# Shaping an antibody against an AbrB family regulator

The target is an AbrB family transcriptional regulator from Oscillospiraceae, possibly just one domain of it. The site is an acidic patch of helix, strand and loop, interspersed with hydrophobic side chains.

Target sequence: MKHKIIDLTEPDNGCEGYQEGEEPTVTLTLDDGRRILVPDMTAYKMGWDTGAEISDEDIEKYTREA

Starting antibody Fv: VH: QVQLVESGGGLVKPGGSLRLSCAASGFTLSNFLMTWIRQAPGQGLEWVSYIIAVDDETYYADSVKGRFTISRDNAKNSLFLQMNSLRVEDTAVYYCARNIRFYSPDVWGQGTTVTVSS VL: DIQMTQSPSSLSASVGDRVTITCRASQSVRRYLNWYQQKPGKAPKLLIYAAKKLQSGVPSRFSGSGSGTDFTLTISSLQPEDFATYYCQQSDYGSPWTFGQGTRLEIK

Folding the sequences together gives this model.
């Protein structure tokens, strides 16, 4: 099943940079109301941005803990 | 403190090779999209190559495809650009840069100069 | 490939002036548009990312606007340290990243 992405936002600390070893992430807001964290470079490569779709398989595979 | 330092530039004849290095400190290089950008004397900026952390996929400008290879060594926290079959038009300052926040180069090195001439 | 065209190629302005530089992409780059400042002998400095977002440590007199194909960098009140060359650059996935040709801003 696929969900539409209605927004993509950077995390709260995006302006201050990242700690050593920290993986860059973005927040996807889905059409079902969920807000999920995914790797920034995965979203870029997969085209996950406003108006695109993300599958349940990809959500399970790539979602990171907040 | 986040820093990038390029090295390996120099004078080389057309058809020769050089290997540029970019050492990272203050962050784990393999977590980021990394780029090489160059600037010929008196000219604008030209993107050369990038490497994506996911699956290490690489991309090149048409002007360097088949001649340049971007790579990284996670143990050394370093990015490399192997430049083969160099041409006079490859003469430039070469910068490495870390890309973050919507794929914007937020940290740049000081640059290393490559001069290709007879 | 996505061509980036900046306008103007150069301009002269006085301290205190409002300056506007435009950048046009040959196809949509969505929000993946960056602006840089470069002074002679130095690496470029990121000013604006994602078309509109101000990079940390950049003065608030700099702002970006636009989306898709038409983008603008504005300096609301020019300062002596703002005389430099400015570049736009698209970073959309799947094609070569490209820069505009640059806009040289000189003191009048």
């Amino acid at each position: 099943m696929k969900h539409k992405i209605i927004d993509l936002t950077e995390p709260d600390n995006g302006c201050e940079g990242y700690q050593e070893g920290e993986e860059p992430t973005v927040t996807l807001t889905l059409d079902d109301g969920r807000r999920i964290l995914v790797p920034d470079m995965t979203a870029y490569k997969m085209g996950w941005d406003t108006g695109a779709e993300i599958s349940d398989e990809d959500i399970e595979k790539y979602t990171r803990e907040a | 403190q986040v820093q990038l330092v390029e090295s390996g530039g120099g004078l080389v004849k057309p058809g020769g090779s050089l290997r540029l290095s970019c050492a990272a400190s203050g962050f784990t290089l393999s977590n980021f999209l990394m780029t090489w950008i160059r600037q010929a004397p008196g000219q604008g900026l030209e993107w050369v190559s990038y490497i994506i952390a996911v699956d290490d996929e690489t991309y090149y400008a048409d002007s360097v495809k088949g001649r340049f290879t971007i790579s990284r060594d996670n143990a050394k926290n370093s990015l490399f650009l192997q430049m083969n079959s160099l041409r006079v038009e490859d003469t430039a300052v070469y910068y490495c840069a870390r890309n973050i926040r919507f794929y914007s180069p937020d940290v740049w090195g000081q640059g290393t100069t490559v001069t290709v001439s007879s | 490939d996505i061509q980036m065209t900046q306008s103007p190629s150069s301009l002269s302005a006085s301290v205190g002036d409002r300056v506007t530089i435009t950048c046009r992409a040959s196809q949509s780059v969505r929000r993946y548009l960056n602006w840089y400042q470069q002074k002679p002998g130095k690496a470029p400095k990121l000013l604006i990312y994602a078309a509109k977002k101000l990079q940390s440590g950049v003065p608030s007199r700099f702002s970006g606007s636009g989306s898709g194909t038409d983008f603008t960098l504005t300096i609301s009140s020019l300062q002596p340290e703002d005389f430099a060359t400015y570049y736009c650059q698209q970073s959309d996935y799947g094609s070569p990243w490209t820069f505009g040709q640059g806009t040289r801003l000189e003191i009048k």

H: and L: mark the antibody's heavy and light chains, each numbered sequentially; unprefixed residues belong to the target. All structures and outcomes here come from computation, and none from an assay. The starting antibody is our first lead.

## 1. CDR-H3, L1 and L3

Consider H:Phe102Trp/L:Arg31Trp/L:Asp92Asn. H:Phe102 rests on Leu8 and Glu10, L:Arg31 bonds to Asp49 and the Leu8 backbone, and L:Asp92 grazes Tyr44. Does predicted binding rise, fall or hold?

It falls, and no reliable complex emerges. Tryptophan cannot replace the arginine's salt bridge, which may be part of the cost.

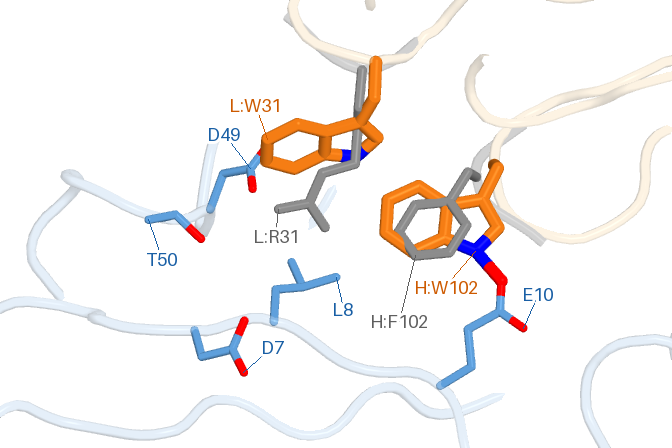
H:Phe102Trp and L:Arg31Trp near Leu8, Glu10 and Asp49, with old side chains gray, new ones orange and target residues blue. The close-ups each come from a single predicted structure, whose polar contacts are dashed; the text goes by what most predictions agree on, which may be fewer bonds.

## 2. CDR-L3

The backbone of L:Ser91 hydrogen-bonds to Tyr44, while L:Tyr93 lies against Tyr44 and Lys45. How does L:Ser91Asp/L:Tyr93Val change predicted affinity?

It probably lowers it, leaving the binding mode uncertain. A new negative charge may be unwelcome against this acidic protein.

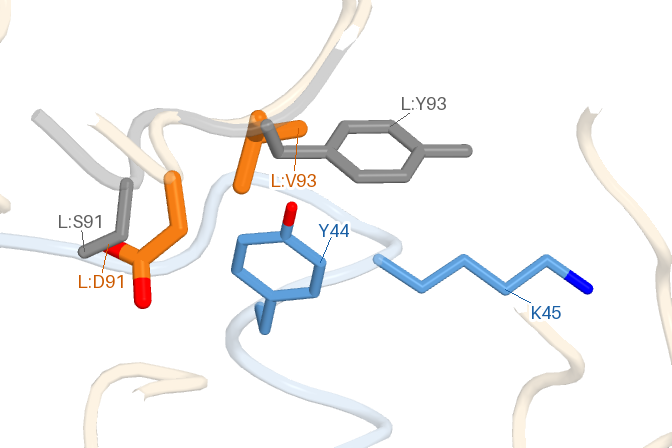
L:Ser91Asp and L:Tyr93Val beside Tyr44 and Lys45.

## 3. CDR-H2 and H3

H:Ala53 touches Met41, and H:Arg101 contacts Glu10 and hydrogen-bonds to the Gly14 backbone. Does H:Ala53Asn/H:Arg101Tyr compromise recognition?

No, predicted recognition improves, and this variant becomes the current lead. H:Asn53 stays on Met41. H:Tyr101 nestles among Glu10, Pro11, Gly14, Cys15, Pro24, Val26 and Asp40, and its backbone hydrogen-bonds to Asp40. The ring seems to fill a pocket that arginine left largely unused, though neither mutation is tested alone.

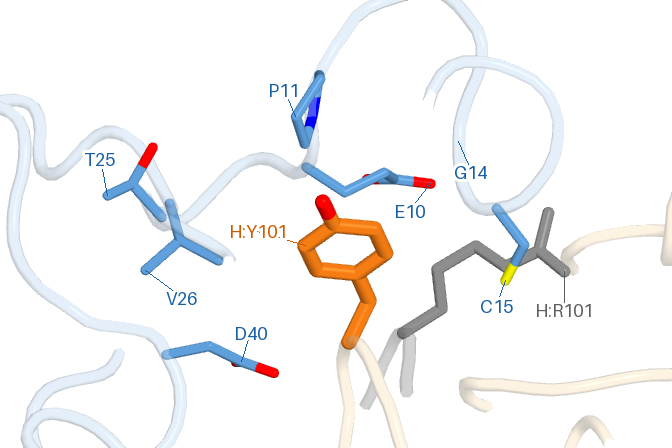
H:Arg101Tyr among Glu10, Pro11, Gly14, Cys15, Val26 and Asp40.

## 4. CDR-H1

H:Gly26 lies at the fringe near Glu20, and H:Leu33 meets Met41 and Tyr44. How does H:Gly26Arg/H:Leu33Trp compare with the current lead?

It is predicted to underperform, with no dependable placement on the target. Tryptophan may crowd Met41, or losing glycine may strain the loop.

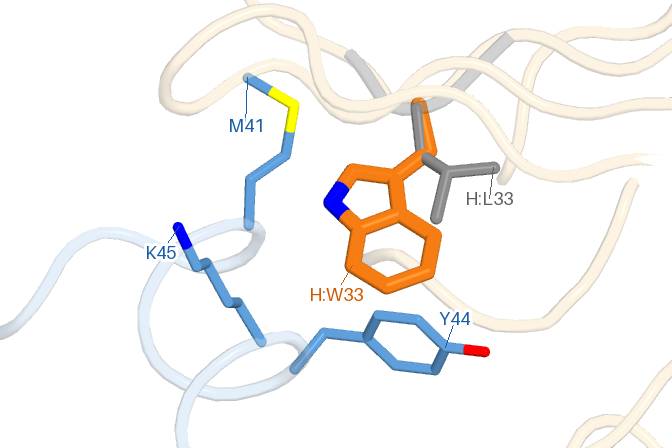
H:Leu33Trp, laid onto the earlier design's pose, beside Met41, Tyr44 and Lys45.

## 5. CDR-H3

H:Phe102 covers Leu8 and Glu10, and H:Asp106 touches Cys15. Does H:Phe102Leu/H:Asp106Gln strengthen or weaken the complex?

The prediction is that it weakens it. H:Gln106 adds a hydrogen bond to the Cys15 backbone, but H:Leu102 only brushes Leu8 and Asp40. Leucine probably lacks the phenyl ring's reach and flat face.

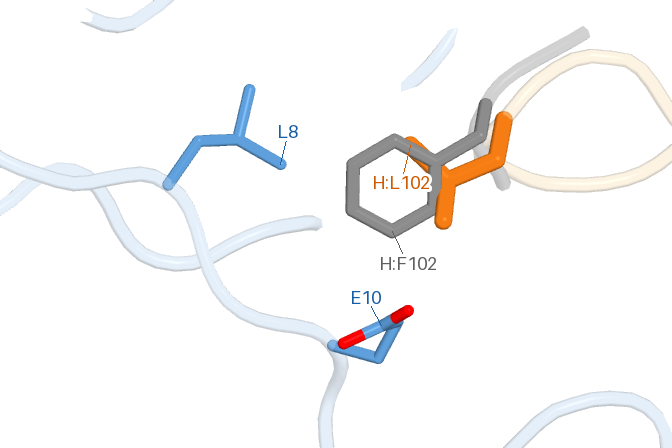
H:Phe102Leu beside Leu8 and Glu10.

## 6. The heavy-chain loops and CDR-L3

H:Phe27 skims Tyr18 and Glu20, and H:Val54 contacts Met41, Thr42 and Lys45. H:Tyr103 and L:Tyr93 both lean on Tyr44, hydrogen-bonding to the backbones of Tyr44 and Lys45 respectively. Is H:Phe27Leu/H:Val54Ile/H:Tyr103Phe/L:Tyr93Val a stronger or weaker binder?

Stronger, as modelled, so all four mutations carry forward. H:Leu27 stays peripheral, H:Ile54 sits on Met41 and Thr42, and H:Phe103 and L:Val93 keep touching Tyr44 without those hydrogen bonds. Elsewhere, H:Val2 reaches Glu20 and H:Arg98 forms a salt bridge with it, which may explain the gain.

Since L:Val93 is tolerated here, L:Ser91Asp becomes the likelier problem in variant 2.

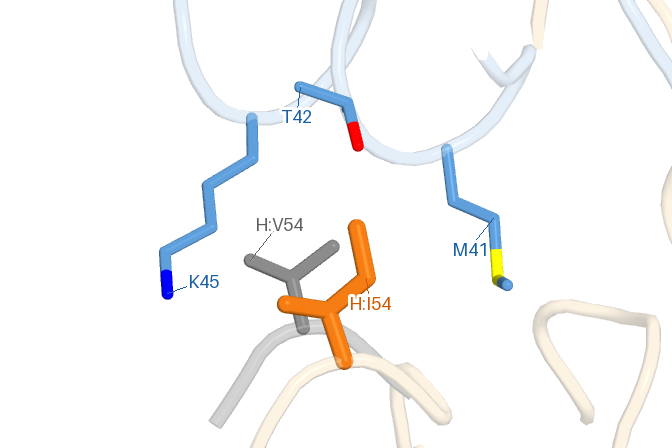
H:Val54Ile beside Met41, Thr42 and Lys45.

## 7. CDR-H1, H2 and H3

Consider H:Leu33Met/H:Ile52Asp/H:Ile100Gly. H:Leu33 and H:Ile52 flank Met41, while H:Ile100 rests on Tyr18 and Pro24. Does predicted binding rise, fall or hold?

It falls sharply. H:Met33 and H:Asp52 still touch Met41, and the aspartate even pairs with Lys45. But H:Gly100 hardly reaches Tyr18, and H:Val2 and H:Arg98 release Glu20. One new salt bridge apparently cannot offset these losses.

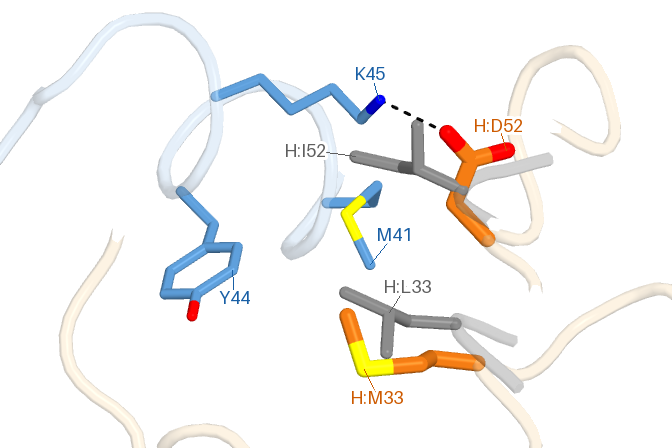
H:Ile52Asp and H:Leu33Met around Met41, Tyr44 and Lys45.

## 8. CDR-H3 and L1

H:Arg98 pairs with Glu20, whereas L:Arg30 only grazes Asp49. How does H:Arg98His/L:Arg30Tyr change predicted affinity?

It probably lowers it greatly, and the complex cannot be modelled with confidence. Histidine is shorter than arginine and mostly neutral, so it is unlikely to sustain the Glu20 bridge. Both mutations also remove positive charge facing an acidic target.

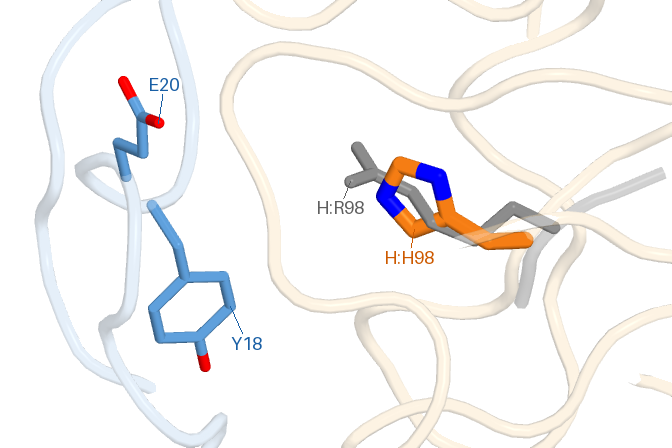
H:Arg98His near Tyr18 and Glu20.

## 9. CDR-H1 and H3

H:Leu33 touches Met41, and H:Asp106 now has no consistent target partner. Does H:Leu33Met/H:Asp106Phe compromise recognition?

Yes, severely, according to the prediction. H:Met33 keeps Met41 and H:Phe106 finds Cys15, yet the antibody shifts and the H:Arg98 bridge to Glu20 disappears. The aspartate may support the base of CDR-H3, a job a phenyl ring would do poorly.

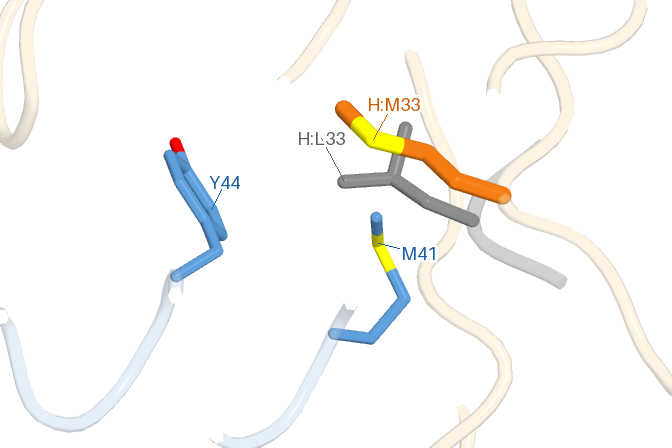
H:Leu33Met beside Met41 and Tyr44.

## 10. CDR-H3, L1 and L3

H:Phe103 and L:Val93 contact Tyr44, and L:Tyr32 hydrogen-bonds to Asp49. How does H:Phe103Trp/L:Tyr32Lys/L:Val93Lys compare with the current lead?

It is expected to underperform. H:Trp103 keeps Tyr44, L:Lys32 forms a salt bridge with Asp49, and L:Lys93 hydrogen-bonds to the Lys45 backbone. These local contacts look reasonable and do not explain the decline, but H:Val2 and H:Arg98 again lose Glu20.

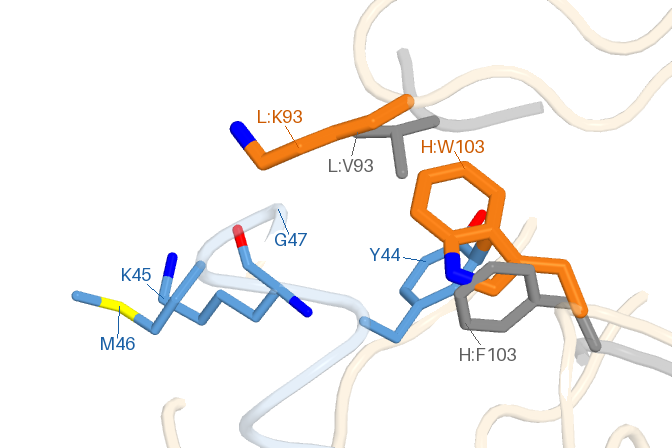
L:Val93Lys and H:Phe103Trp near Tyr44, Lys45, Met46 and Gly47.

## 11. CDR-H3

H:Ile100 contacts Tyr18 and Pro24, H:Phe102 covers Leu8 and Glu10, and H:Phe103 meets Tyr44. Does H:Ile100Tyr/H:Phe102Leu/H:Phe103Tyr strengthen or weaken the complex?

It weakens the modelled complex considerably. H:Tyr103 touches Met41 and Tyr44, but H:Tyr100 retains only Tyr18, H:Leu102 merely skims Asp40, and the Glu20 bridge goes. As in variant 5, leucine seems unable to cover phenylalanine's patch.

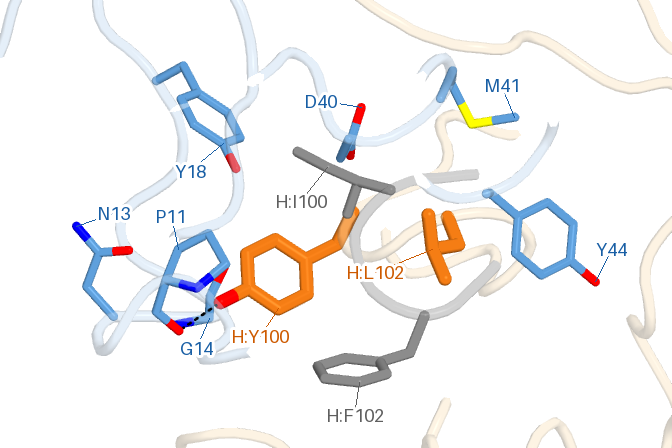
H:Ile100Tyr and H:Phe102Leu near Pro11, Tyr18, Asp40 and Tyr44.

## 12. CDR-H1, H2 and L1

H:Phe32 lies on Tyr18 and Pro24, and H:Tyr50 brushes Tyr44. L:Arg31 bonds to Asp7, Asp49 and the Leu8 backbone, while L:Tyr32 hydrogen-bonds to Asp49. Is H:Phe32Leu/H:Tyr50Asp/L:Arg31Pro/L:Tyr32Trp a stronger or weaker binder?

It is predicted to be far weaker, with no trustworthy binding mode. Proline can make none of the arginine's side-chain bonds and may bend the loop, though any of the four mutations could contribute.

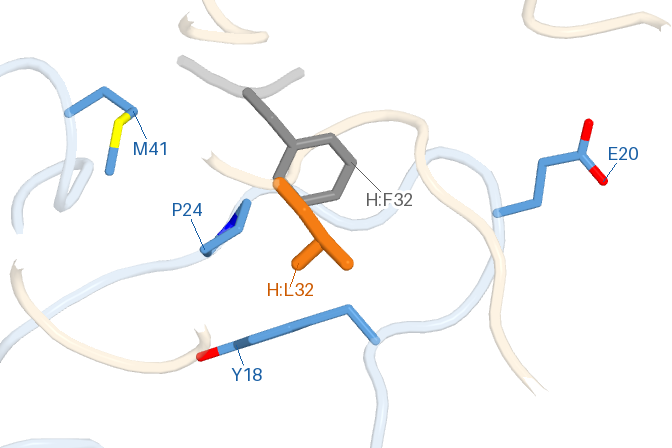
H:Phe32Leu near Tyr18, Glu20, Pro24 and Met41.

## 13. CDR-H1 and H3

Consider H:Thr28Ser/H:Asp106Phe. H:Thr28 lightly touches Glu20 and Gly21, and H:Asp106 has no lasting target contact. Does predicted binding rise, fall or hold?

It falls steeply. H:Ser28 remains marginal, H:Phe106 settles on Cys15, and H:Arg98 trades Glu20 for the Cys15 backbone. Variant 9 shares both the phenylalanine and the broken bridge, suggesting that H:Asp106 helps orient the arginine.

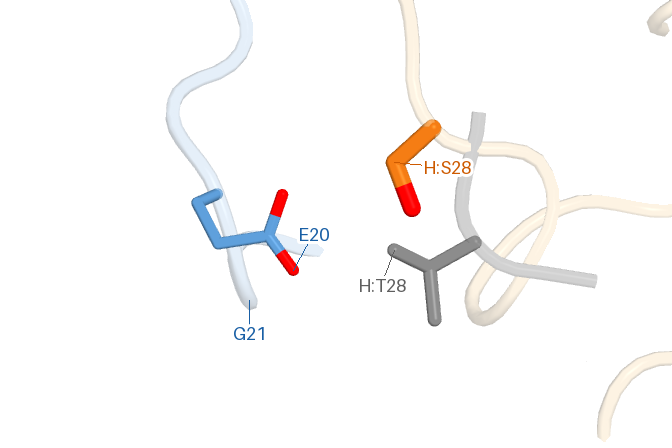
H:Thr28Ser beside Glu20 and Gly21.

## 14. CDR-H1 and H2

H:Asn31 touches Pro24 and hydrogen-bonds to the Glu22 backbone, while H:Ile52 and H:Asn53 contact Met41. How does H:Asn31Leu/H:Ile52Trp/H:Asn53Asp change predicted affinity?

It probably raises it, and this variant becomes the current lead. H:Leu31 rests on Gly21, H:Asp53 stays on Met41, and H:Trp52 spans Met41 and Lys45. CDR-H3 also gains contacts: H:Phe103 reaches Met41, and the H:Phe102 backbone hydrogen-bonds to Tyr44. The broad indole plausibly covers this helix better, although the three mutations share the credit.

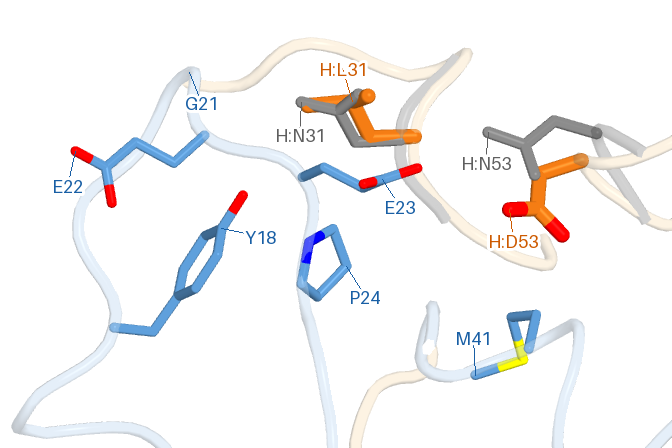
H:Asn31Leu and H:Asn53Asp near Gly21, Glu22, Pro24 and Met41.

## 15. CDR-L1 and the light-chain framework

L:Arg31 links Asp7, Asp49 and the Leu8 backbone, while L:Tyr49 lies against Glu10 and hydrogen-bonds to it. Does L:Arg31Met/L:Tyr49Lys compromise recognition?

Yes, predicted recognition suffers badly. L:Lys49 pairs with Glu10, but L:Met31 finds no stable partner, and the distant Glu20 bridge is lost too. Uncharged methionine presumably cannot hold the two aspartates, echoing variants 1 and 12.

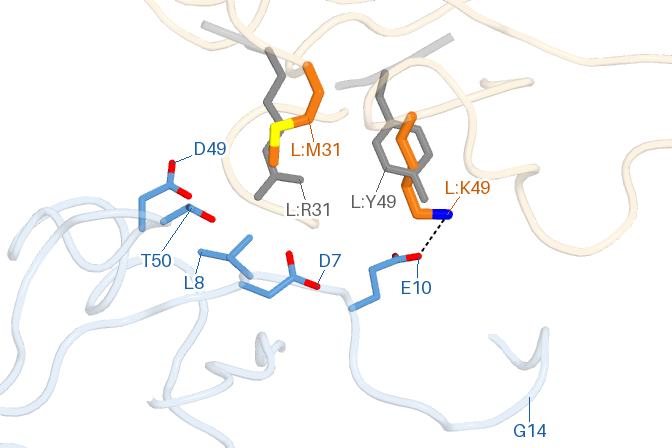
L:Arg31Met and L:Tyr49Lys near Asp7, Leu8, Glu10 and Asp49.

## 16. CDR-H1 and H3

H:Phe32 covers Tyr18 and Pro24, H:Leu33 touches Met41, H:Tyr101 fills its pocket, and H:Phe103 contacts Met41 and Tyr44. How does H:Phe32Asn/H:Leu33Arg/H:Tyr101Phe/H:Phe103Trp compare with the current lead?

It is predicted to underperform by a wide margin, and the antibody moves on the target. H:Arg33 bonds to Tyr18 and Asp40, and H:Trp103 keeps both partners. However, H:Asn32 scarcely reaches Tyr18, and H:Phe101 loses Gly14, Cys15 and Asp40. The new polar bonds probably cannot repay the lost packing.

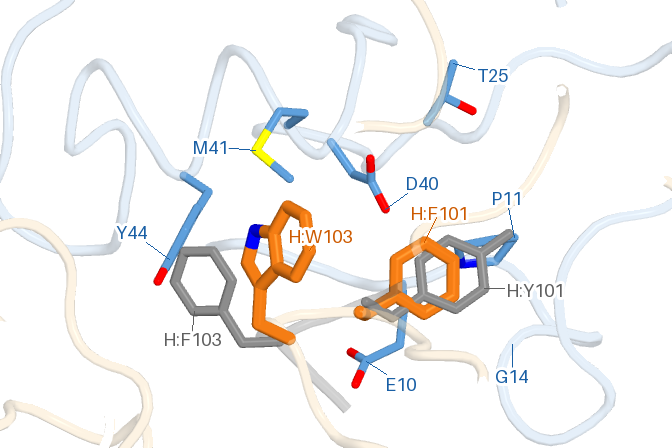
H:Tyr101Phe and H:Phe103Trp near Glu10, Pro11, Asp40, Met41 and Tyr44.

## What this target wants

The best design is variant 14, which also inherits mutations from variants 3 and 6. Its interface is modelled with confidence, and it is predicted to bind far better than the starting antibody.

Final sequence: VH: QVQLVESGGGLVKPGGSLRLSCAASGLTLSLFLMTWIRQAPGQGLEWVSYIWDIDDETYYADSVKGRFTISRDNAKNSLFLQMNSLRVEDTAVYYCARNIYFFSPDVWGQGTTVTVSS VL: DIQMTQSPSSLSASVGDRVTITCRASQSVRRYLNWYQQKPGKAPKLLIYAAKKLQSGVPSRFSGSGSGTDFTLTISSLQPEDFATYYCQQSDVGSPWTFGQGTRLEIK

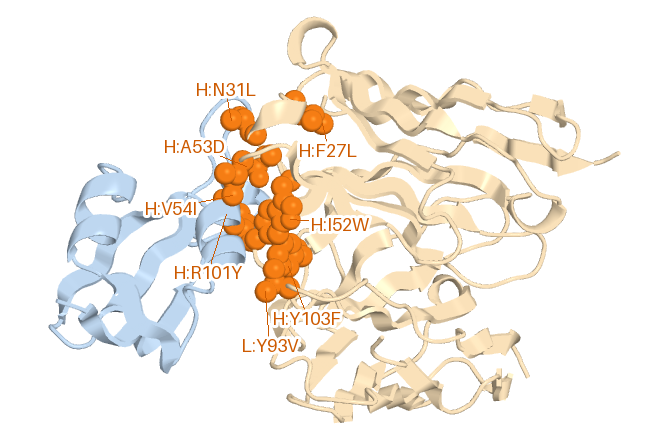
The whole final complex, with the target pale blue, the binder pale orange and side chains that differ from the start as orange spheres.

The predictions favor an aromatic, hydrophobic center. H:Tyr101 fills the pocket around Pro11 and Val26, H:Phe102 covers Leu8 and Glu10, and H:Phe32 and H:Ile100 rest on Tyr18 and Pro24. H:Leu33, H:Trp52, H:Ile54 and H:Phe103 enclose the helix bearing Met41 and Tyr44.

Around that center, they favor well-placed charges: L:Arg31 between Asp7 and Asp49, H:Arg98 on Glu20, and H:Asp55 and H:Glu57 on Lys45. L:Tyr32 and L:Tyr49 add hydrogen bonds to Asp49 and Glu10.

Because mutations always came in groups, individual preferences remain inferences. Still, the predictions argue against replacing L:Arg31 or H:Arg98, shrinking the central hydrophobic side chains, enlarging H:Leu33 or H:Phe102, or putting phenylalanine in place of H:Asp106. They do not favor gaining a salt bridge at the expense of existing packing or the hold on Glu20.